Client: My target is a bacterial NADPH-dependent FMN reductase-like domain-containing protein.

The target sequence: MKYLIISSGLRKQGNSWAMASLCCKRFQESGEEAELLALSDHEMPYCDGKTYVDHPTTQLFRDKVGAVQGIILATPVYNFDANSAAKNFIEITGQVWENKVVGFLCAAGGDKSYMSIMALANSLMLDFRCVIIPRFVYASSSAFSNGAVTDATVVDRIYELSDELVRFTTSLNSS

My starting minibinder: SKQLENLEDVAKTLRESIAEYEEKAEIFKEEGDPEDYAMYSQLLIAAKVALEIVERKIEEVKAS

Here is the predicted structure of the unmutated complex.
Amino acid sequence: MKYLIISSGLRKQGNSWAMASLCCKRFQESGEEAELLALSDHEMPYCDGKTYVDHPTTQLFRDKVGAVQGIILATPVYNFDANSAAKNFIEITGQVWENKVVGFLCAAGGDKSYMSIMALANSLMLDFRCVIIPRFVYASSSAFSNGAVTDATVVDRIYELSDELVRFTTSLNSS
Amino acid sequence: SKQLENLEDVAKTLRESIAEYEEKAEIFKEEGDPEDYAMYSQLLIAAKVALEIVERKIEEVKAS
């Protein structure tokens, strides 16, 4: 099984990146094949319904999503929603999301940001029949220091999500 | 089979999550907390959809 951990934050090494980085390290320490993809490292075309399919970043991202069975999406929360980069990433990658097992990490600025990721989860369930791990990890700004996750409860929740994603993905994709 | 045992274990986790989220949603409804009520109601839907997919996979494995 292969795993992709996506950090959708556009600020280099921001809080959602810190969560994604720790999560990717957990997969690798568990002996799993996992890759960290930071969207801030790429120039992503807008899904304009037309020219985005010819962009080399579109094909790169489709190849990376298509090659894995399990995905963690780590996103900053803006306006009680995932950031626009996360939504655009899903739009340009499209059908390669089919049958993925998906978990979420949310770097929130406020107390009530948990509802933001449900819109994205609904899209993935409806369009692509993804299995969503129903354990969403939310972390407020106080959970971070010096570019790292420092709240022990949040660290434990990230590890639990990583372990559950492996268990679900392996069960659904073993033959 | 081992896959069938693992799938049943995943299904058990999802059934436990459904029961928990049903209980929490009712608590927050009674407390008049619409935001936490909405959160657990939405997590409940996600867990139910996941369980339907897992249960279908269990039937496919049994039939193969």

What is the site like?

Consultant: Two binder helices lie across target helices and loops. The surface is largely nonpolar, including Met118, Met125, Pro134, Phe136 and Phe168, with polar partners such as Arg167 and Ser171. Residues numbered above 100 are the target's; those up to 64 are the binder's. All structures and effects here come from a prediction model, not measurement, and may not reflect real binding.

Client: Ala46 to Phe would impair recognition of the target. True?

Consultant: Not true; predicted recognition improves. Alanine, on the second helix, touches only Met125. The ring also reaches Met118, Ala121, Asn122, Ile132 and Phe136, probably filling a mostly nonpolar hollow. Although Asp9 loses its salt bridge to Arg167, this becomes the running best.

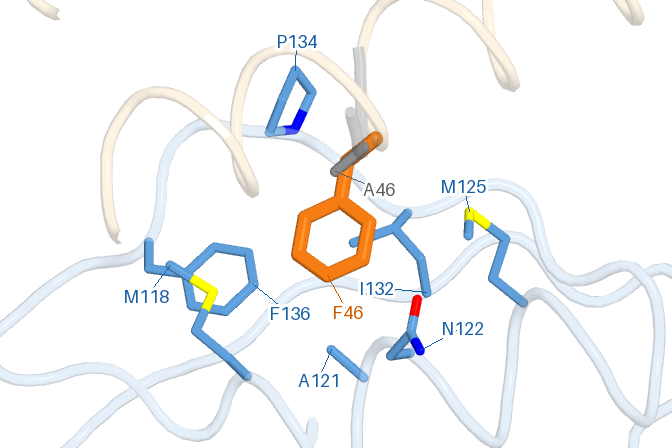
Ala46 to Phe among Met118, Met125 and Phe136, with the old side chain gray, the new one orange and target residues blue. Each close-up shows one of several predicted models, with close polar atoms joined by dashes; the text follows the consensus of the predictions, so the two can differ.

Client: Is the binder improved by Gln3 to Tyr with Leu43 to Trp?

Consultant: It appears not; predicted binding worsens greatly. Tyr3 keeps the hydrogen bond to Ser174's backbone but loses the one to Ser171's. Trp43 leaves Met118 and bonds to Pro134's backbone, while Tyr21 switches from that backbone to Arg135. The bulky indole may displace its neighbours, but either substitution could be responsible. Neither stays.

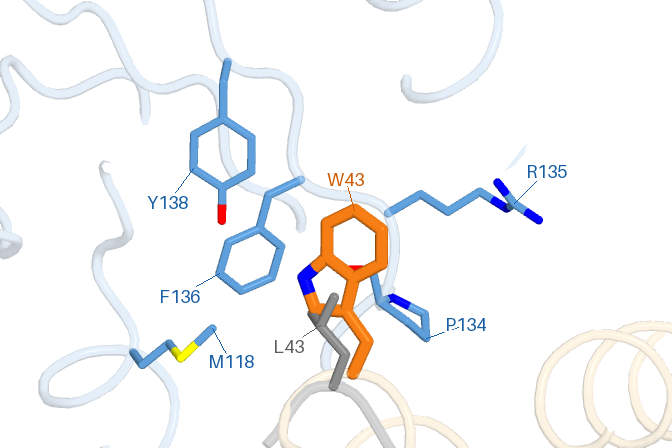
Leu43 to Trp near Met118, Pro134, Arg135 and Phe136.

Client: Does Leu7 to His make a better or a worse binder?

Consultant: A worse one, by prediction, so leucine stays. On the first helix, it rests against Ser171 and Leu172. Histidine hydrogen-bonds to Ser171 but gives up Leu172, and Gln3 loses its contacts. The new bond apparently cannot repay those losses.

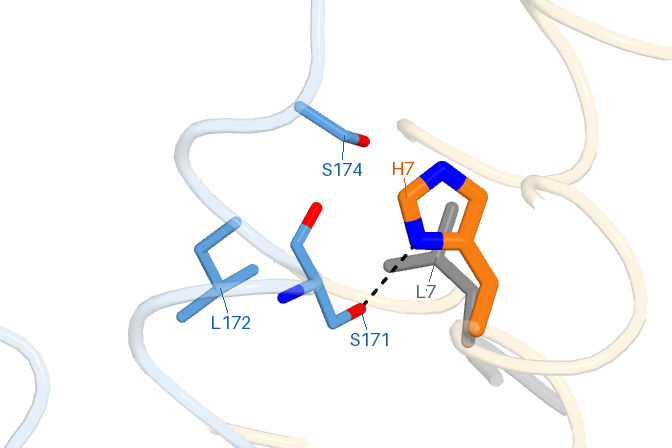
Leu7 to His beside Ser171, Leu172 and Ser174.

Client: Would you expect Asn6 to Ser with Val49 to Phe to loosen the binder's hold?

Consultant: No, the modelled hold tightens. Asn6 only grazes Ser171, whereas serine hydrogen-bonds to it. Phe49 keeps valine's contact with Met125 and extends to Arg129. Ile45 also meets Met125, and Asp9's salt bridge returns. Both substitutions join the running best, though their contributions cannot be separated.

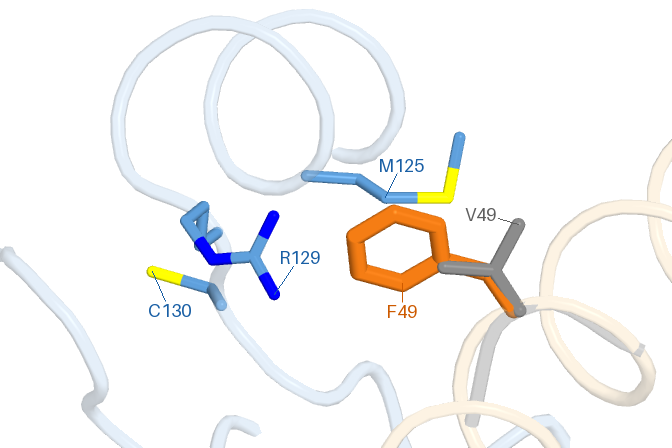
Val49 to Phe beside Met125 and Arg129.

Client: Does Ala50 to Met leave binding intact?

Consultant: No, it is predicted to impair binding severely. Alanine sits just within reach of Val131 and Ile132, perhaps with no room for more. The methionine variant cannot be placed reliably, so crowding is only a guess. Alanine stays.

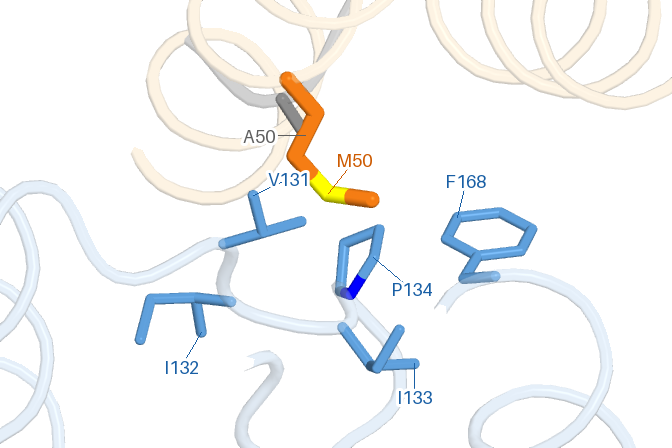
Ala50 to Met near Val131, Ile132 and Phe168.

Client: Rank Tyr21 to Met with Lys57 to Trp against the running best.

Consultant: The running best is expected to bind far more strongly. Met21 still touches Pro134 but lacks the hydroxyl that bonds to its backbone. Trp57, like lysine, lies against Leu172, while Leu7 loses that residue and Leu14 loses Pro134. Both the missing bond and the disturbed packing may matter.

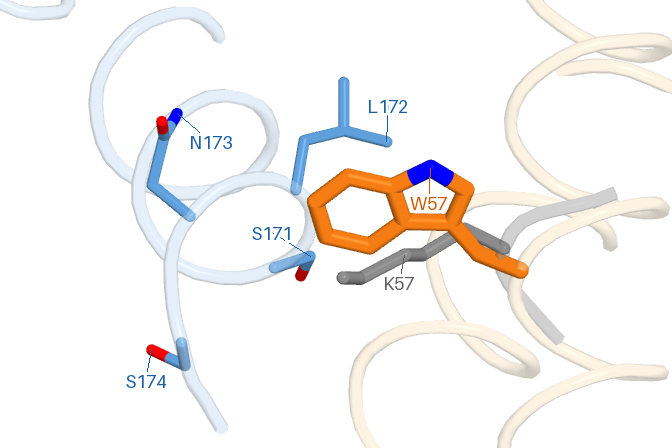
Lys57 to Trp near Ser171 and Leu172.

Client: Thr13 to Gln with Phe46 to Gln would impair recognition. True?

Consultant: True, predicted recognition falls sharply. Gln13 trades a hydrogen bond with Arg167 for one with Glu164, and Asp9's salt bridge goes. Gln46 bonds to Asn122 but loses Met118, Ala121 and Ile132. An amide probably suits this greasy hollow poorly, though the step does not isolate it. Both are dropped.

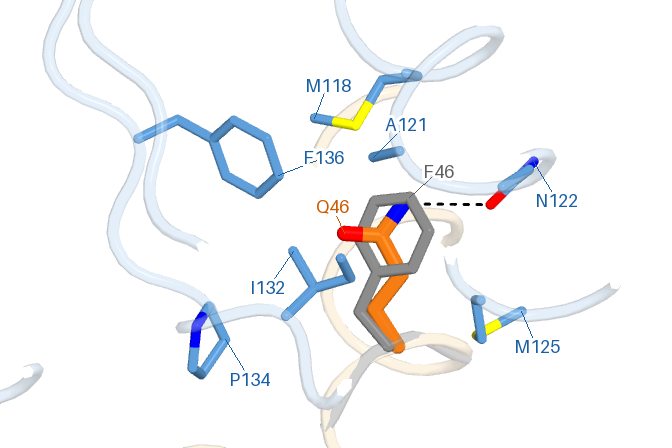
Phe46 to Gln among Asn122, Met125 and Phe136.

Client: Is the binder improved by Ser6 to Gln with Leu14 to Trp?

Consultant: It appears not; computed binding worsens, so neither is kept. Gln6 forfeits the bond to Ser171. Trp14 adds Ile133 to leucine's partners, Pro134 and Phe168, yet Tyr21's bond and Ala47's contact with Pro134 disappear. Extra bulk may unsettle the fit around that loop.

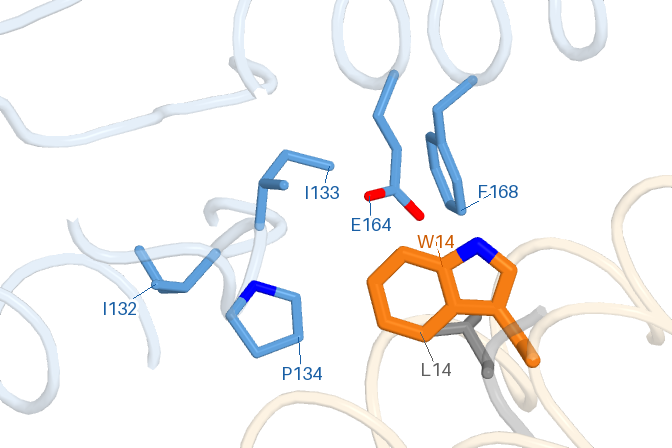
Leu14 to Trp near Ile133, Pro134 and Phe168.

Client: Would Val10 to Met with Asp36 to Ala give a better or a worse binder?

Consultant: A worse binder in the model. Met10 adds Ser171 to valine's contacts with Arg167 and Phe168, but nearby Leu7, Thr13 and Leu14 each lose an interaction. Ala36 cannot make aspartate's hydrogen bond to Tyr114. Either could be costly, and both are discarded.

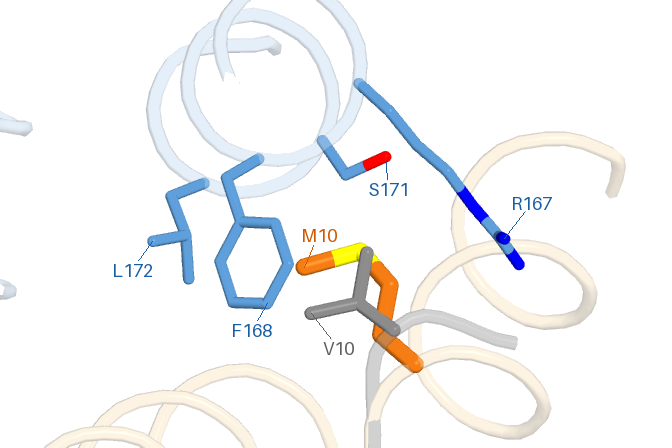
Val10 to Met beside Arg167, Phe168 and Ser171.

Client: Would you expect Tyr21 to His with Phe46 to Val to loosen the hold?

Consultant: Yes, the predicted hold loosens greatly. His21 only brushes Pro134, losing the backbone bond. Val46 gains Pro134 but no longer reaches Ala121 or Asn122, and Gln42's bond to Asn122 disappears. Valine may underfill the hollow, though histidine could share the blame. Neither stays.

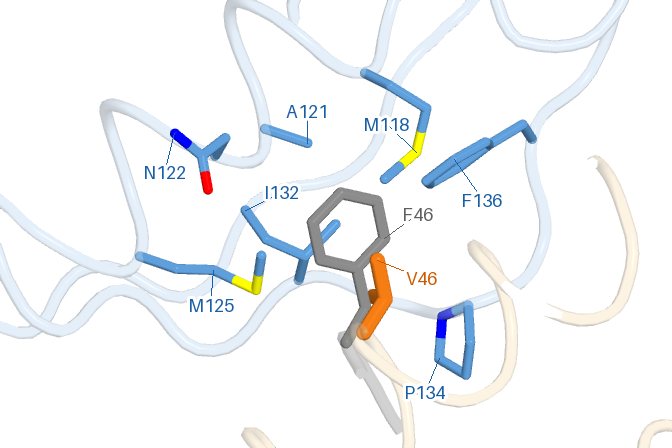
Phe46 to Val among Met118, Ala121, Asn122 and Phe136.

Client: Does Asp36 to Ile with Ile53 to Trp leave binding intact?

Consultant: No, modelled binding suffers badly, so both are dropped. Ile36 loses the bond to Tyr114 and finds no replacement. Trp53 lies against Arg129 instead of Val131, perhaps because it is too large for isoleucine's place.

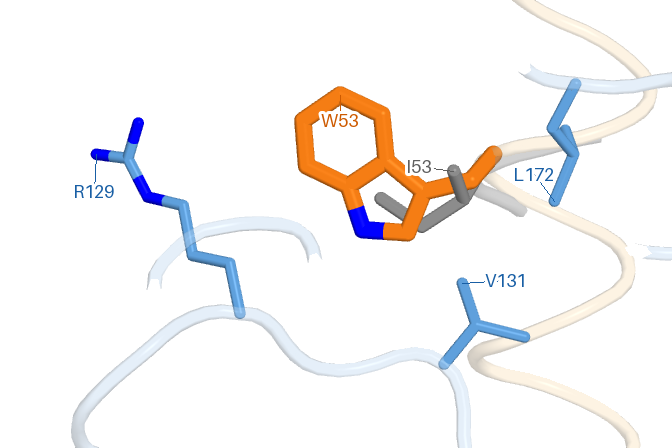
Ile53 to Trp near Arg129, Val131 and Leu172.

Client: Rank Asp9 to Arg against the running best: which binds more strongly?

Consultant: The running best, by prediction. Aspartate pairs with the positive Arg167; arginine finds no lasting partner, and Thr13's bond to Arg167 goes too. Repulsion between like charges is the likely cause.

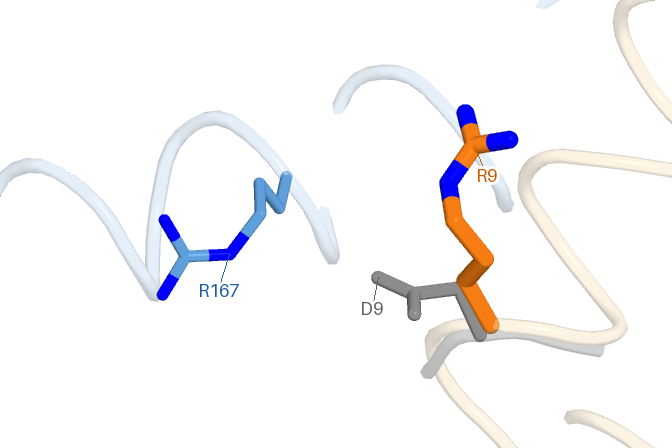
Asp9 to Arg near the target's Arg167.

Client: Gln42 to Thr would impair recognition. True?

Consultant: True, computed recognition declines, so glutamine stays. Both side chains touch Met118, but only glutamine hydrogen-bonds to Asn122. Threonine's short, branched shape may fit less well here; the lost bond need not be the whole explanation.

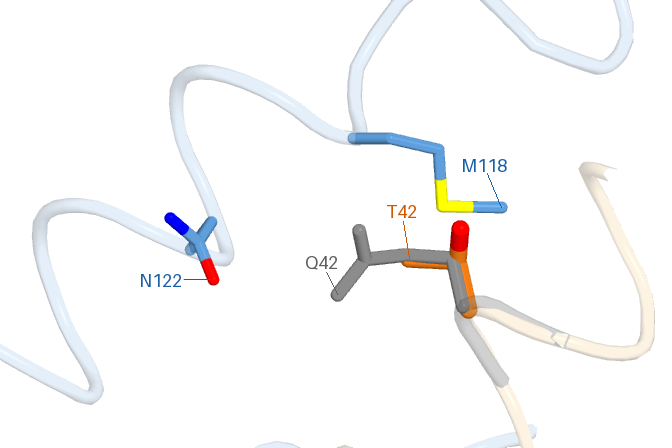
Gln42 to Thr beside Met118 and Asn122.

Client: Is the binder improved by Gln42 to Asn with Phe49 to His?

Consultant: It appears not; predicted binding stays about level, and neither is adopted. His49 keeps phenylalanine's contacts with Met125 and Arg129. Asn42 keeps Met118 but loses the Asn122 bond. The binder's Arg56 no longer sits close to the like-charged Arg129, which may offset that loss.

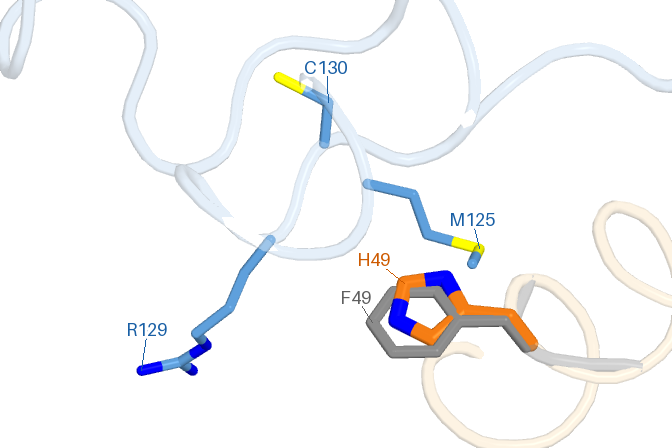
Phe49 to His beside Met125 and Arg129.

Client: Does Ser17 to Ile with Asp36 to Glu make a better or a worse binder?

Consultant: A better one in the model, and both enter the running best. Serine has no lasting target contact, whereas isoleucine rests on Pro134 and Arg135. Glu36 lies against Tyr114 without aspartate's hydrogen bond. The added nonpolar contact plausibly helps, but this step does not isolate it.

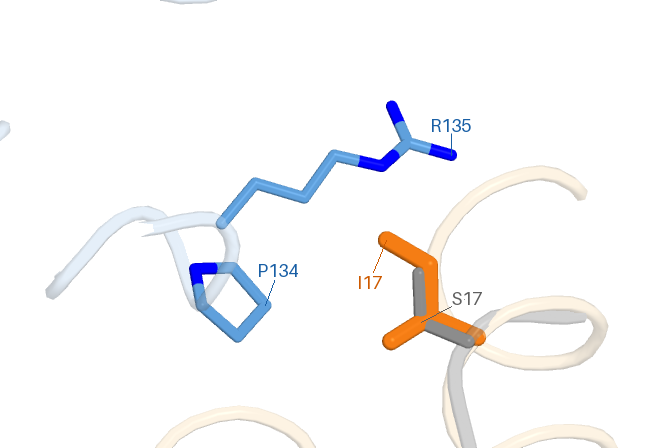
Ser17 to Ile beside Pro134 and Arg135.

Client: Would Phe49 to His with Ile53 to Val loosen the hold?

Consultant: No, the expected hold is essentially unchanged. His49 again meets Met125 and Arg129, Val53 still reaches Val131, and Leu43 gains Pro134. Similar shapes seem to do the same jobs, and the running best stands.

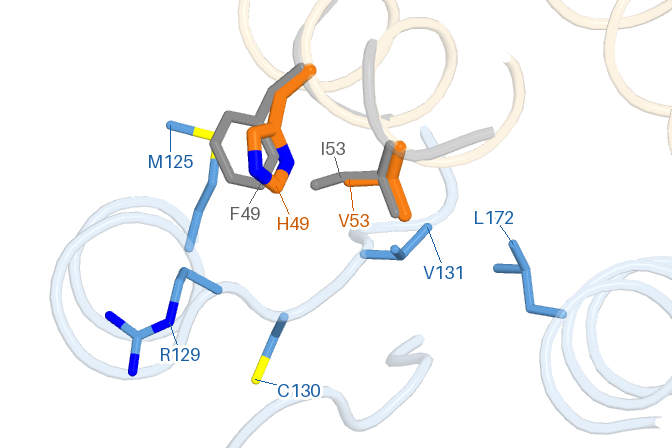
Phe49 to His and Ile53 to Val near Met125, Arg129 and Val131.

Client: Does Leu7 to Gln with Gln42 to Ser leave binding intact?

Consultant: No, predicted binding weakens. Gln7 bonds to Ser171's backbone, but Gln3 loses its own bond there. Gln7 also gives up Leu172, although Val54 now touches it. Ser42 keeps Met118 without bonding to Asn122. Either substitution could hurt, and neither is kept.

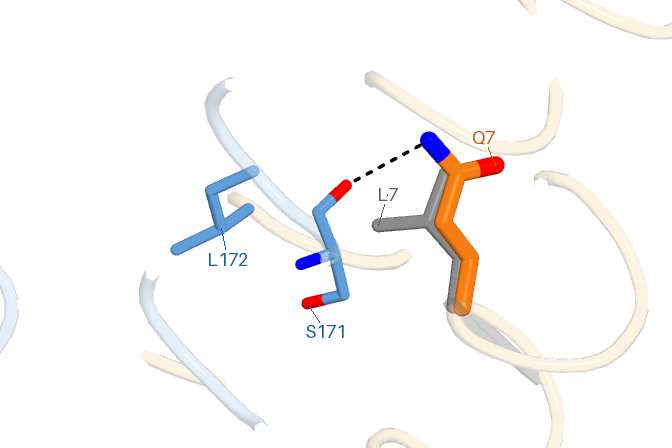
Leu7 to Gln beside Ser171 and Leu172.

Client: Which design is best overall?

Consultant: The one combining Asn6 to Ser, Ser17 to Ile, Asp36 to Glu, Ala46 to Phe and Val49 to Phe. It is predicted to bind far better than the start, with a confidently modelled interface.

Its sequence: SKQLESLEDVAKTLREIIAEYEEKAEIFKEEGDPEEYAMYSQLLIFAKFALEIVERKIEEVKAS

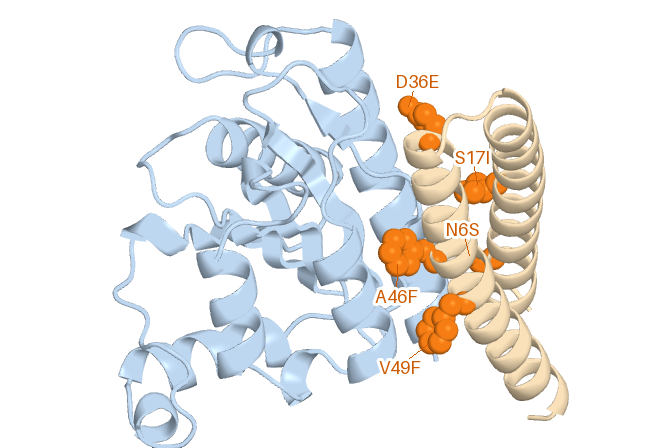
The final complex, with the target pale blue, the binder pale orange and the substituted side chains as orange spheres.

Client: What does this target want from a binder?

Consultant: The predictions favor a nonpolar face, most clearly a phenylalanine ring at binder position 46, among Met118, Met125 and Phe136. Aliphatic Leu7, Val10, Leu14, Ile17 and Leu43 extend that face across Leu172, Phe168 and the Pro134 loop. Position 49 accepts phenylalanine or histidine, and 53 isoleucine or valine.

Around the edge, they favor an acid at 9 facing Arg167, and the best design keeps hydrogen bonds from Gln3 and Ser6 to Ser171, Thr13 to Arg167, Tyr21 to Pro134 and Gln42 to Asn122.

They disfavor methionine at the small position 50, arginine at 9, threonine at 42 and polar replacements for Leu7. Tryptophan at 14, 43, 53 or 57, and replacing Tyr21 or Phe46, also look risky, although that evidence comes only from paired substitutions.